# Mutating a minibinder against a Microbacterium SRPBCC protein

The target is an SRPBCC domain-containing protein from an unclassified Microbacterium, possibly just one domain of it: MADNVARADIDVEASPEKVWDIITTHASDVNFGAAVESDWTPGSPIVWRGEWNGKSFEDRGEIIEVERPRRLVLTHYSPMSGAEDTPENRHRLTYELSERDSGTHIEFTQDGNASESARAESEKNWRQHLAAVKEQAES

The starting design is a 63-residue minibinder: GNKYYLSSLSILALIKKLRKHAKENGEDIEEVEEAIEALADADPEERQKLFEYFVEYLDEKEQ

Predicted starting complex, target first:
Amino acid sequence: MADNVARADIDVEASPEKVWDIITTHASDVNFGAAVESDWTPGSPIVWRGEWNGKSFEDRGEIIEVERPRRLVLTHYSPMSGAEDTPENRHRLTYELSERDSGTHIEFTQDGNASESARAESEKNWRQHLAAVKEQAES
Amino acid sequence: GNKYYLSSLSILALIKKLRKHAKENGEDIEEVEEAIEALADADPEERQKLFEYFVEYLDEKEQ
Repeated sequence: MADNVARADIDVEASPEKVWDIITTHASDVNFGAAVESDWTPGSPIVWRGEWNGKSFEDRGEIIEVERPRRLVLTHYSPMSGAEDTPENRHRLTYELSERDSGTHIEFTQDGNASESARAESEKNWRQHLAAVKEQAES
Repeated sequence: GNKYYLSSLSILALIKKLRKHAKENGEDIEEVEEAIEALADADPEERQKLFEYFVEYLDEKEQ
């Protein structure tokens, strides 16, 4: 089976460095209310922590590549999926930032979606994330 | 192989959309909070079905 790749992009009226700092921030508004913990070092962990109805949930991953302000690659896994945490069950997430005349273009991808429905829903969620990054960077 | 991978982030994103929809349309917030509790309490298979149901619900309302 081929992996279904979710893709999202956005144009932001801010420098790549500012956009990068927003993406790597712990601000809840850009991460759906989740706190993010990472030292942003290749090989080190990243944790997303969320809560609803008194229950705490954690997603986790690993930082793979960091080339500030152009490229960030990391992995993502959630116990909510019901899958075991193995390398083949992790999603690979990629941010690519490039300069434009008036700011920054962000391209984002997530692989490892098991179906077209999962891919489409992931794509909607990451567009929402990118919109939050734009809003914060431009404010 | 890989299967559909529901995540805490996708659930949080859905919850945010459900609450926003209810607020903007004057809908009963208690019913939304009950739906969110069901998502939290469901096993993974049931949670995925509920998630997909609410995604379709919101898609219909956005048309």

The site combines an aromatic patch (target Phe32, Trp48 and Trp52), polar groups at Asp59 and Ser78, and a helix carrying Glu121 and Lys124. The binder lays helix 1 across the patch, with its N-terminal loop and helices 2 and 3 touching the surroundings. All structures and outcomes here are model predictions, untested by experiment. Each candidate is built on and compared with the template, the best design so far.

## S7T

S7T ranks about the same as the starting design, which remains the template. Ser7, just before helix 1, only grazes the target, while threonine packs against target His76 and Ser78. The extra methyl group apparently fits without adding much.

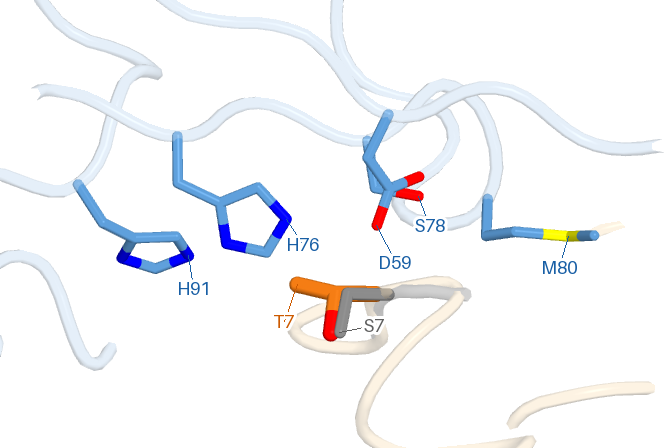
S7T near target Asp59, His76 and Ser78, with the old side chain gray, the new one orange and target residues blue. In every panel, a dashed line is a polar contact in that particular model; the text counts only contacts that most of the models share.

## N2L + L12R + R47Y

This candidate ranks worse and yields no reliable pose. In the template, binder Asn2 is peripheral, Arg47 rests on target Met80, and Leu12 lies against target Phe32, Ala34 and Trp52. Putting a charge on that greasy patch is a plausible cost, but the three mutations cannot be separated.

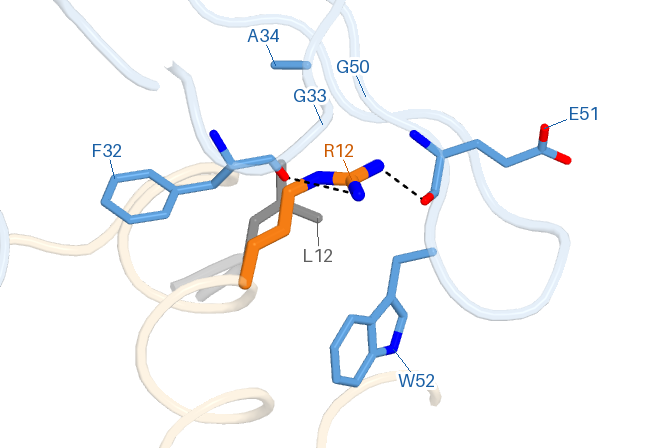
L12R with target Phe32, Ala34 and Trp52.

## N2P + I11V + K17R

Together these rank better and become the template. Pro2 packs on target Ala83, where asparagine made little contact anywhere. In helix 1, Val11 keeps target Trp52 but gives up Met80, and Arg17 settles against target Gln128, which lysine only brushed. Proline may steady the loop, though no one mutation can take the credit.

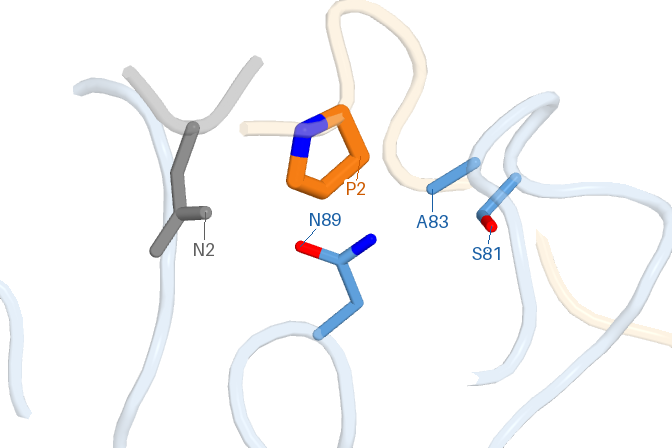
N2P near target Ser81, Ala83 and Asn89, with the old binder laid onto the new pose.

## A40F

A40F leaves the ranking essentially unchanged and is not kept. Ala40, in helix 2, touches target Trp52 and Asn53, whereas phenylalanine reaches Trp52, Phe57 and Met80. Binder Val11 and Leu12 meanwhile lose Trp52 and find other partners, so the ring seems mostly to redistribute the packing.

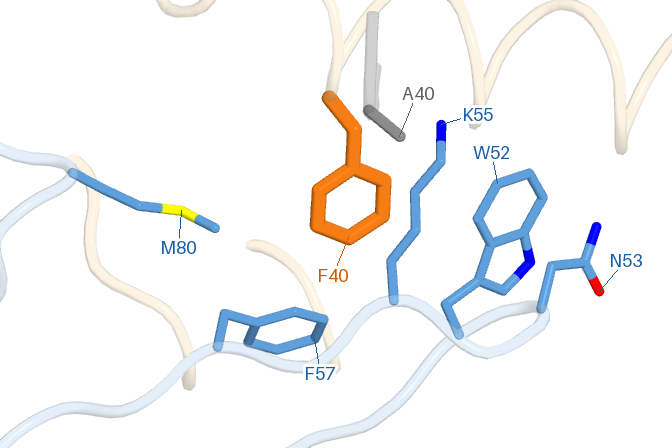
A40F among target Trp52, Phe57 and Met80.

## A13S

The A13S candidate ranks level with the template, so alanine stays. Serine preserves this helix 1 position's packing on target Phe32 and adds a hydrogen bond to target Gln128. That bond may only repay the cost of taking the hydroxyl out of water.

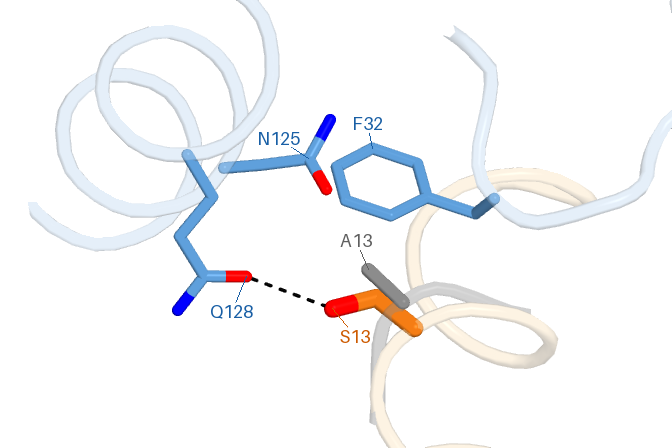
A13S with target Phe32, Asn125 and Gln128.

## S7D + L9P + D28S

This combination ranks far worse, with no dependable pose to inspect. Binder Leu9 normally packs on target Phe32 and Trp48, and proline lacks the backbone NH that could bond to target Asp59. Aspartate at position 7 might also repel that carboxylate. Both are suspects, while binder Asp28 had no stable target contact to lose.

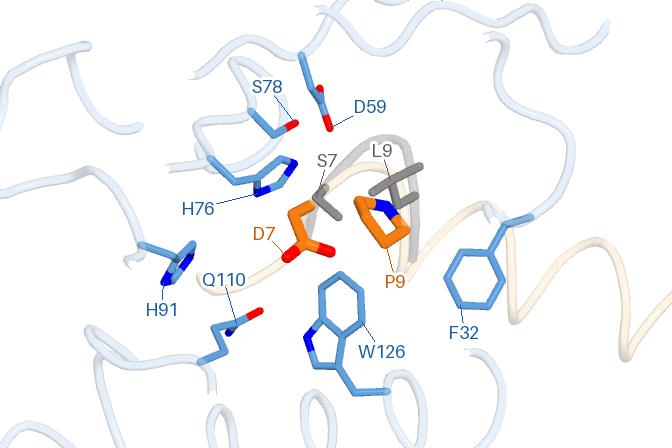
L9P and S7D near target Phe32, Asp59 and His76.

## L9E + D41Q

The pair is expected to be a weaker binder than the template. Glu9 hydrogen-bonds to target Trp48 and His76, but loses leucine's packing on Phe32 and brings a negative charge close to target Asp59. In helix 2, Gln41 forfeits the salt bridge to target Lys55. Either electrostatic change could account for the decline.

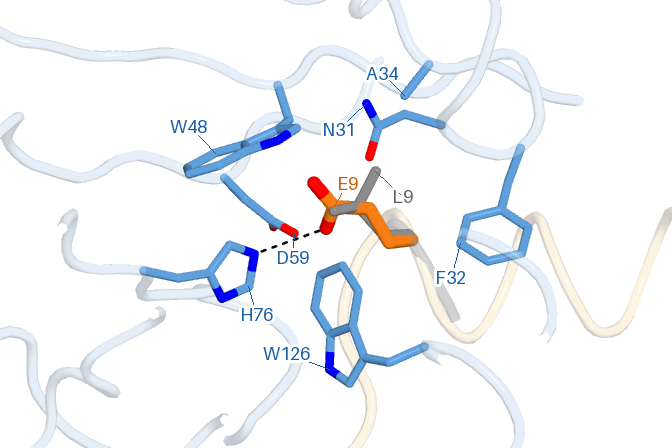
L9E with target Phe32, Trp48, Asp59 and His76.

## S7A + S10N + E37A

These three rank lower and are dropped. Binder positions 7 and 10 remain marginal contacts, the latter beside target Asn125. Trimming Glu37 in helix 2 removes its packing on target Asn53, but other contacts appear elsewhere, and the cause is unclear.

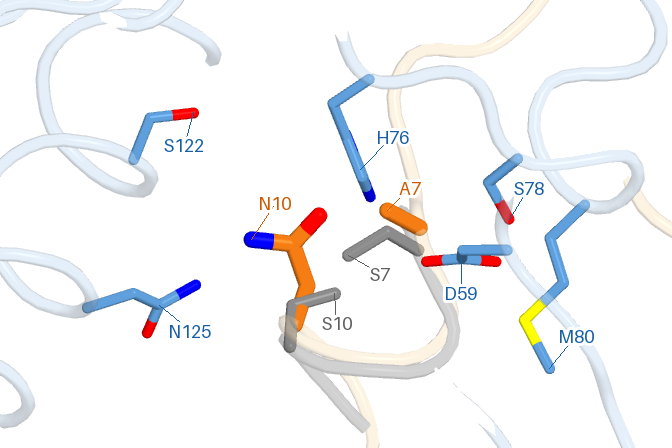
S7A and S10N near target His76, Ser78 and Asn125.

## I15K

I15K is expected to be a stronger binder and is carried forward. Ile15 in helix 1 packed on target Trp52, while lysine has no persistent target contact. The N-terminal loop also rearranges: binder Lys3 engages target Ser115 and Ser117, Tyr4 packs on Ser117, and Tyr5 leaves target Ala118 and Glu121. The benefit is probably indirect.

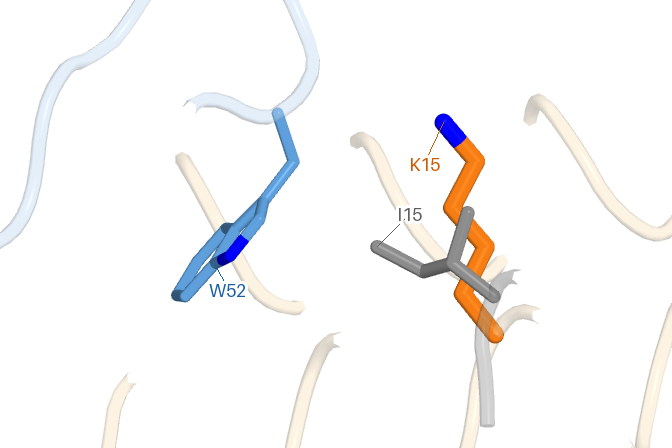
I15K beside target Trp52.

## S10N

On its own, S10N ranks far worse than the new template. Serine and asparagine both scarcely reach target Asn125, so local contacts do not explain the fall. Binder Lys3 and Tyr4 lose their recent hold on target Ser115 and Ser117. Asparagine, a poor helix former, may disturb how helix 1 sits.

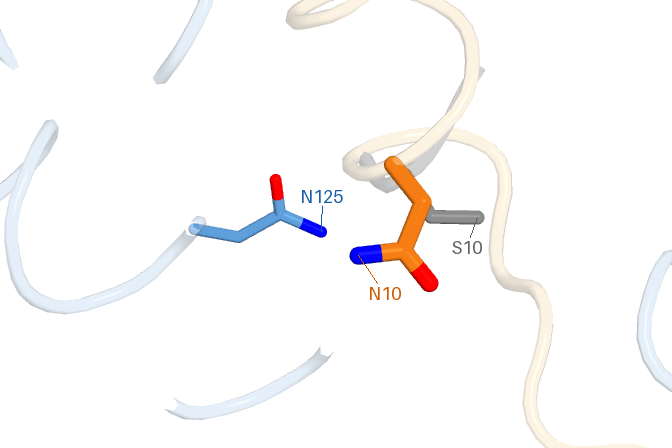
S10N beside target Asn125.

## A13Q

A13Q ranks far lower and is also discarded. Glutamine keeps alanine's contacts with target Phe32 and Asn125 and adds Gln128, but the pose shifts, and binder Lys3 and Tyr4 again let go of target Ser115 and Ser117. Since serine is tolerated here, size is a likelier problem than polarity.

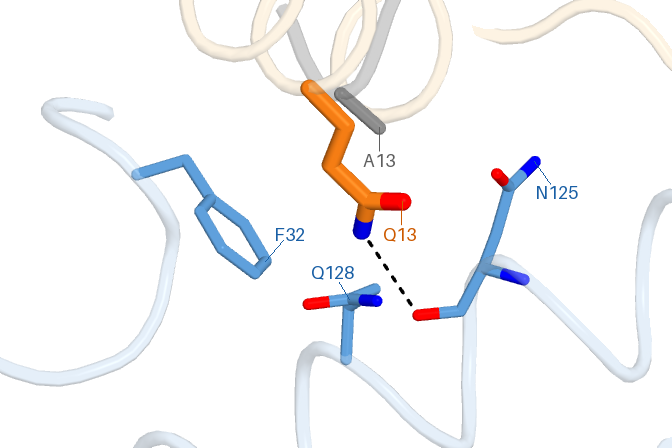
A13Q with target Phe32, Asn125 and Gln128.

## Y5N

With Y5N the design ranks higher, giving a new template. Tyr5, in the N-terminal loop, packed on target His76, Ser81 and His91, hydrogen-bonding to His76 and the Ser78 backbone. Asparagine bonds instead to target Asn113 and Ser122, while binder Pro2 and Lys3 gain backbone hydrogen bonds to target Ser115 and Ser117. The smaller side chain seems to let the loop seat better.

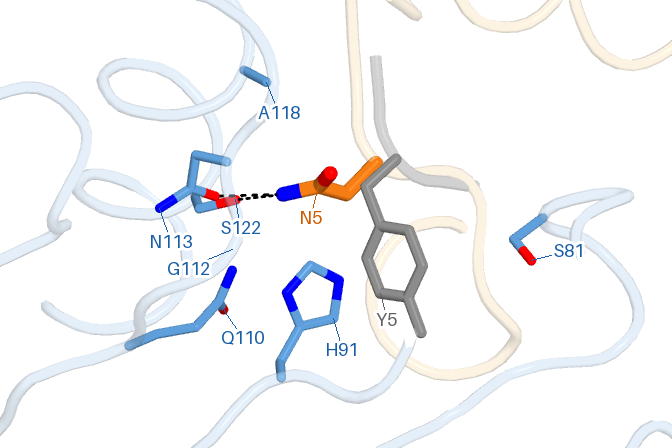
Y5N with target His91, Asn113 and Ser122.

## V11P + K16S + I36V

This candidate is expected to be a much weaker binder. Pro11 still touches target Trp52, but proline is likely to distort helix 1. Ser16 loses lysine's packing on target Phe32, Val36 in helix 2 no longer reaches Trp52, and the N-terminal loop sheds hydrogen bonds. The damage may well be shared.

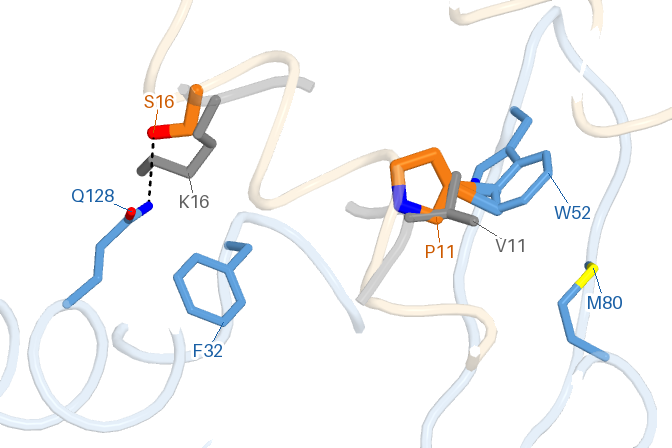
V11P and K16S near target Phe32, Trp52 and Gln128.

## S8L + L58I

S8L + L58I ranks better and takes over as the template. Ser8, at the start of helix 1, made hydrogen bonds to target Glu58, Asp59 and Ser78. Leucine keeps the backbone bond to Asp59 and packs among target Trp48, Arg49, Gly50, Trp52, Phe57 and Glu58. Filling this aromatic-lined hollow is the likely gain, as binder position 58 makes no lasting target contact, although S8L is not tested alone.

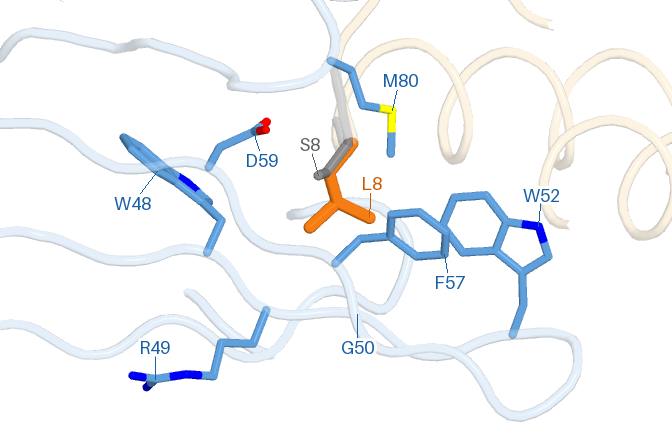
S8L among target Trp48, Gly50, Trp52 and Phe57.

## L12Y

L12Y ranks neither higher nor lower to any clear degree, and is not adopted. Binder Leu12 now packs only on target Ala34. Tyrosine spreads over target Phe32, Gly33, Ala34, Gly50 and Trp52 and hydrogen-bonds to the Glu51 backbone. The contacts do not explain why this brings no gain.

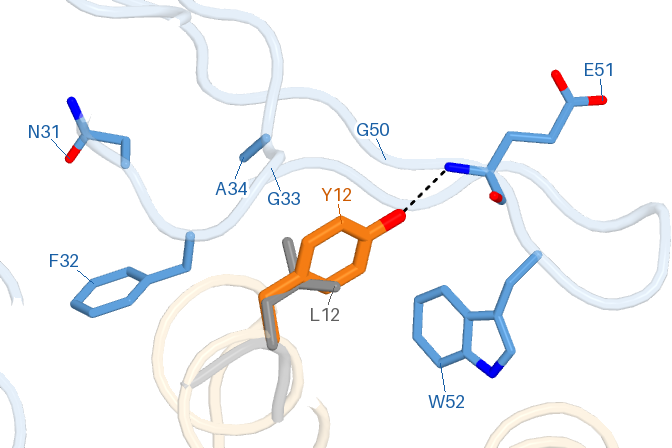
L12Y with target Phe32, Ala34, Glu51 and Trp52.

## L8F

Ranking is about the same with L8F, so leucine stays. Phenylalanine retains target Phe57 and the backbone bond to target Asp59, but trades Trp48 and Trp52 for Met80 and a bond to Ser78. The hollow appears to accept either hydrophobic shape.

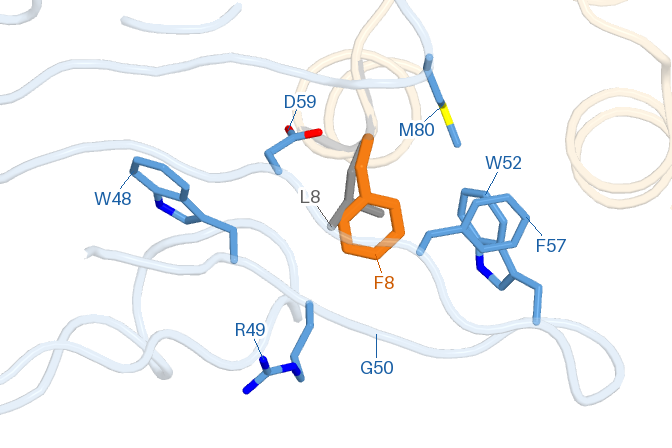
L8F among target Trp48, Trp52, Phe57 and Met80.

## K3W + S10T + D59Q

This trio ranks worse than the template. Trp3 loses the backbone pairing with target Ala118, and neighboring Pro2 detaches from target Ala114 and Ser115. Thr10, like serine, hardly touches target Asn125. In helix 3, the binder's Gln59 swaps a likely repulsion from target Glu121 for a hydrogen bond, but sacrifices the salt bridge to target Lys124. Which mutation costs most is unresolved.

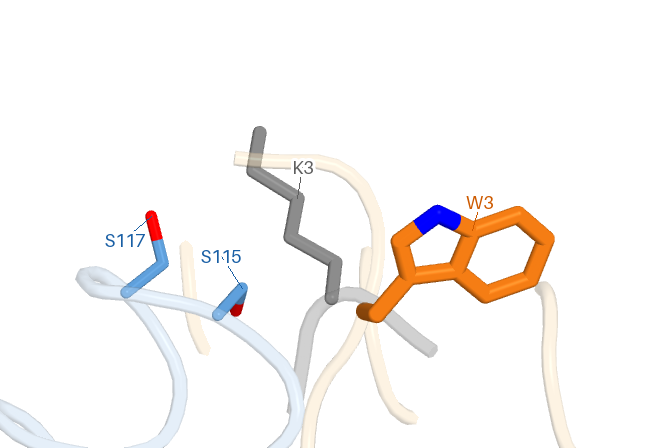
K3W beside target Ser115 and Ser117.

## S7N + I29M

The two mutations rank on a par with the template, which is retained. Asn7 packs on target His76, much as threonine did, and position 29 in helix 2 stays out of steady contact with the target. Once again, a little more packing at position 7 comes with no clear benefit.

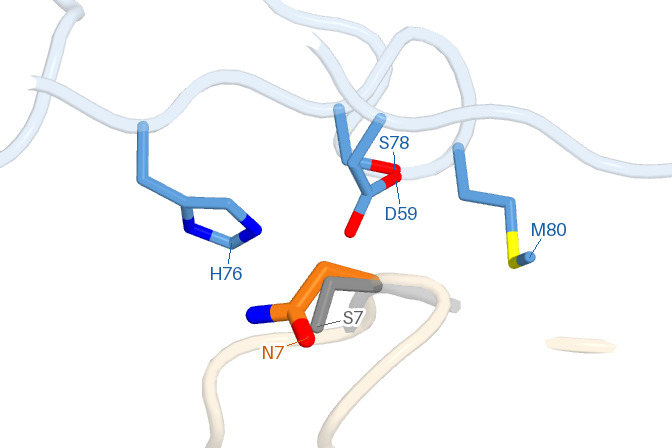
S7N near target Asp59, His76 and Ser78.

## The resulting design

The best design carries N2P + Y5N + S8L + I11V + I15K + K17R + L58I: GPKYNLSLLSVLALKKRLRKHAKENGEDIEEVEEAIEALADADPEERQKLFEYFVEYIDEKEQ

It ranks far better than the starting design, and its interface is predicted with confidence.

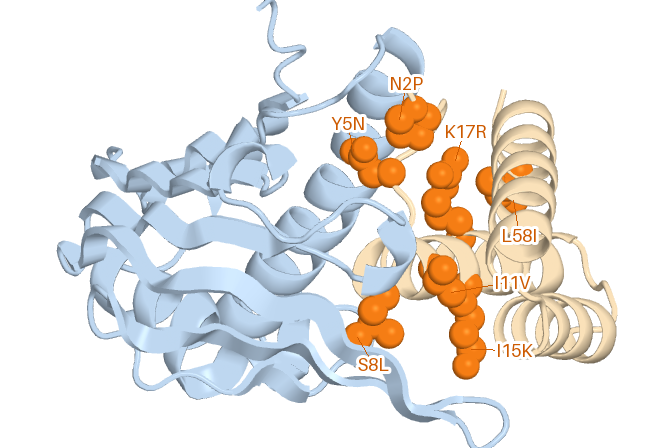
The final complex, with the target pale blue, the binder pale orange and side chains that differ from the start as orange spheres.

## What this target wants

The predictions favor a hydrophobic anchor at the start of helix 1. Leucine or phenylalanine suits binder position 8, beside target Phe57, and Leu9 packs on target Trp48 and His76. Both positions make backbone hydrogen bonds to target Asp59. Binder Val11, Ile36 and Ala40 cover target Trp52, and extra aromatic bulk at positions 12 or 40 brings no predicted advantage.

Nearby, the models prefer small residues: serine at binder position 10 and alanine or serine at 13. Lysine outranks isoleucine at 15, and asparagine outranks tyrosine at 5, in an N-terminal loop that hydrogen-bonds along target Asn113 to Ser122. At the rim, the best design has salt bridges from binder Asp41, Asp59 and Arg17 to target Lys55, Lys124 and Glu121, respectively.

The clearest things to avoid are asparagine at position 10 and glutamine at 13. Proline in helix 1, acidic residues near target Asp59, arginine at 12 and loss of the Asp41 or Asp59 salt bridge also look unfavorable, though each is seen only alongside other mutations.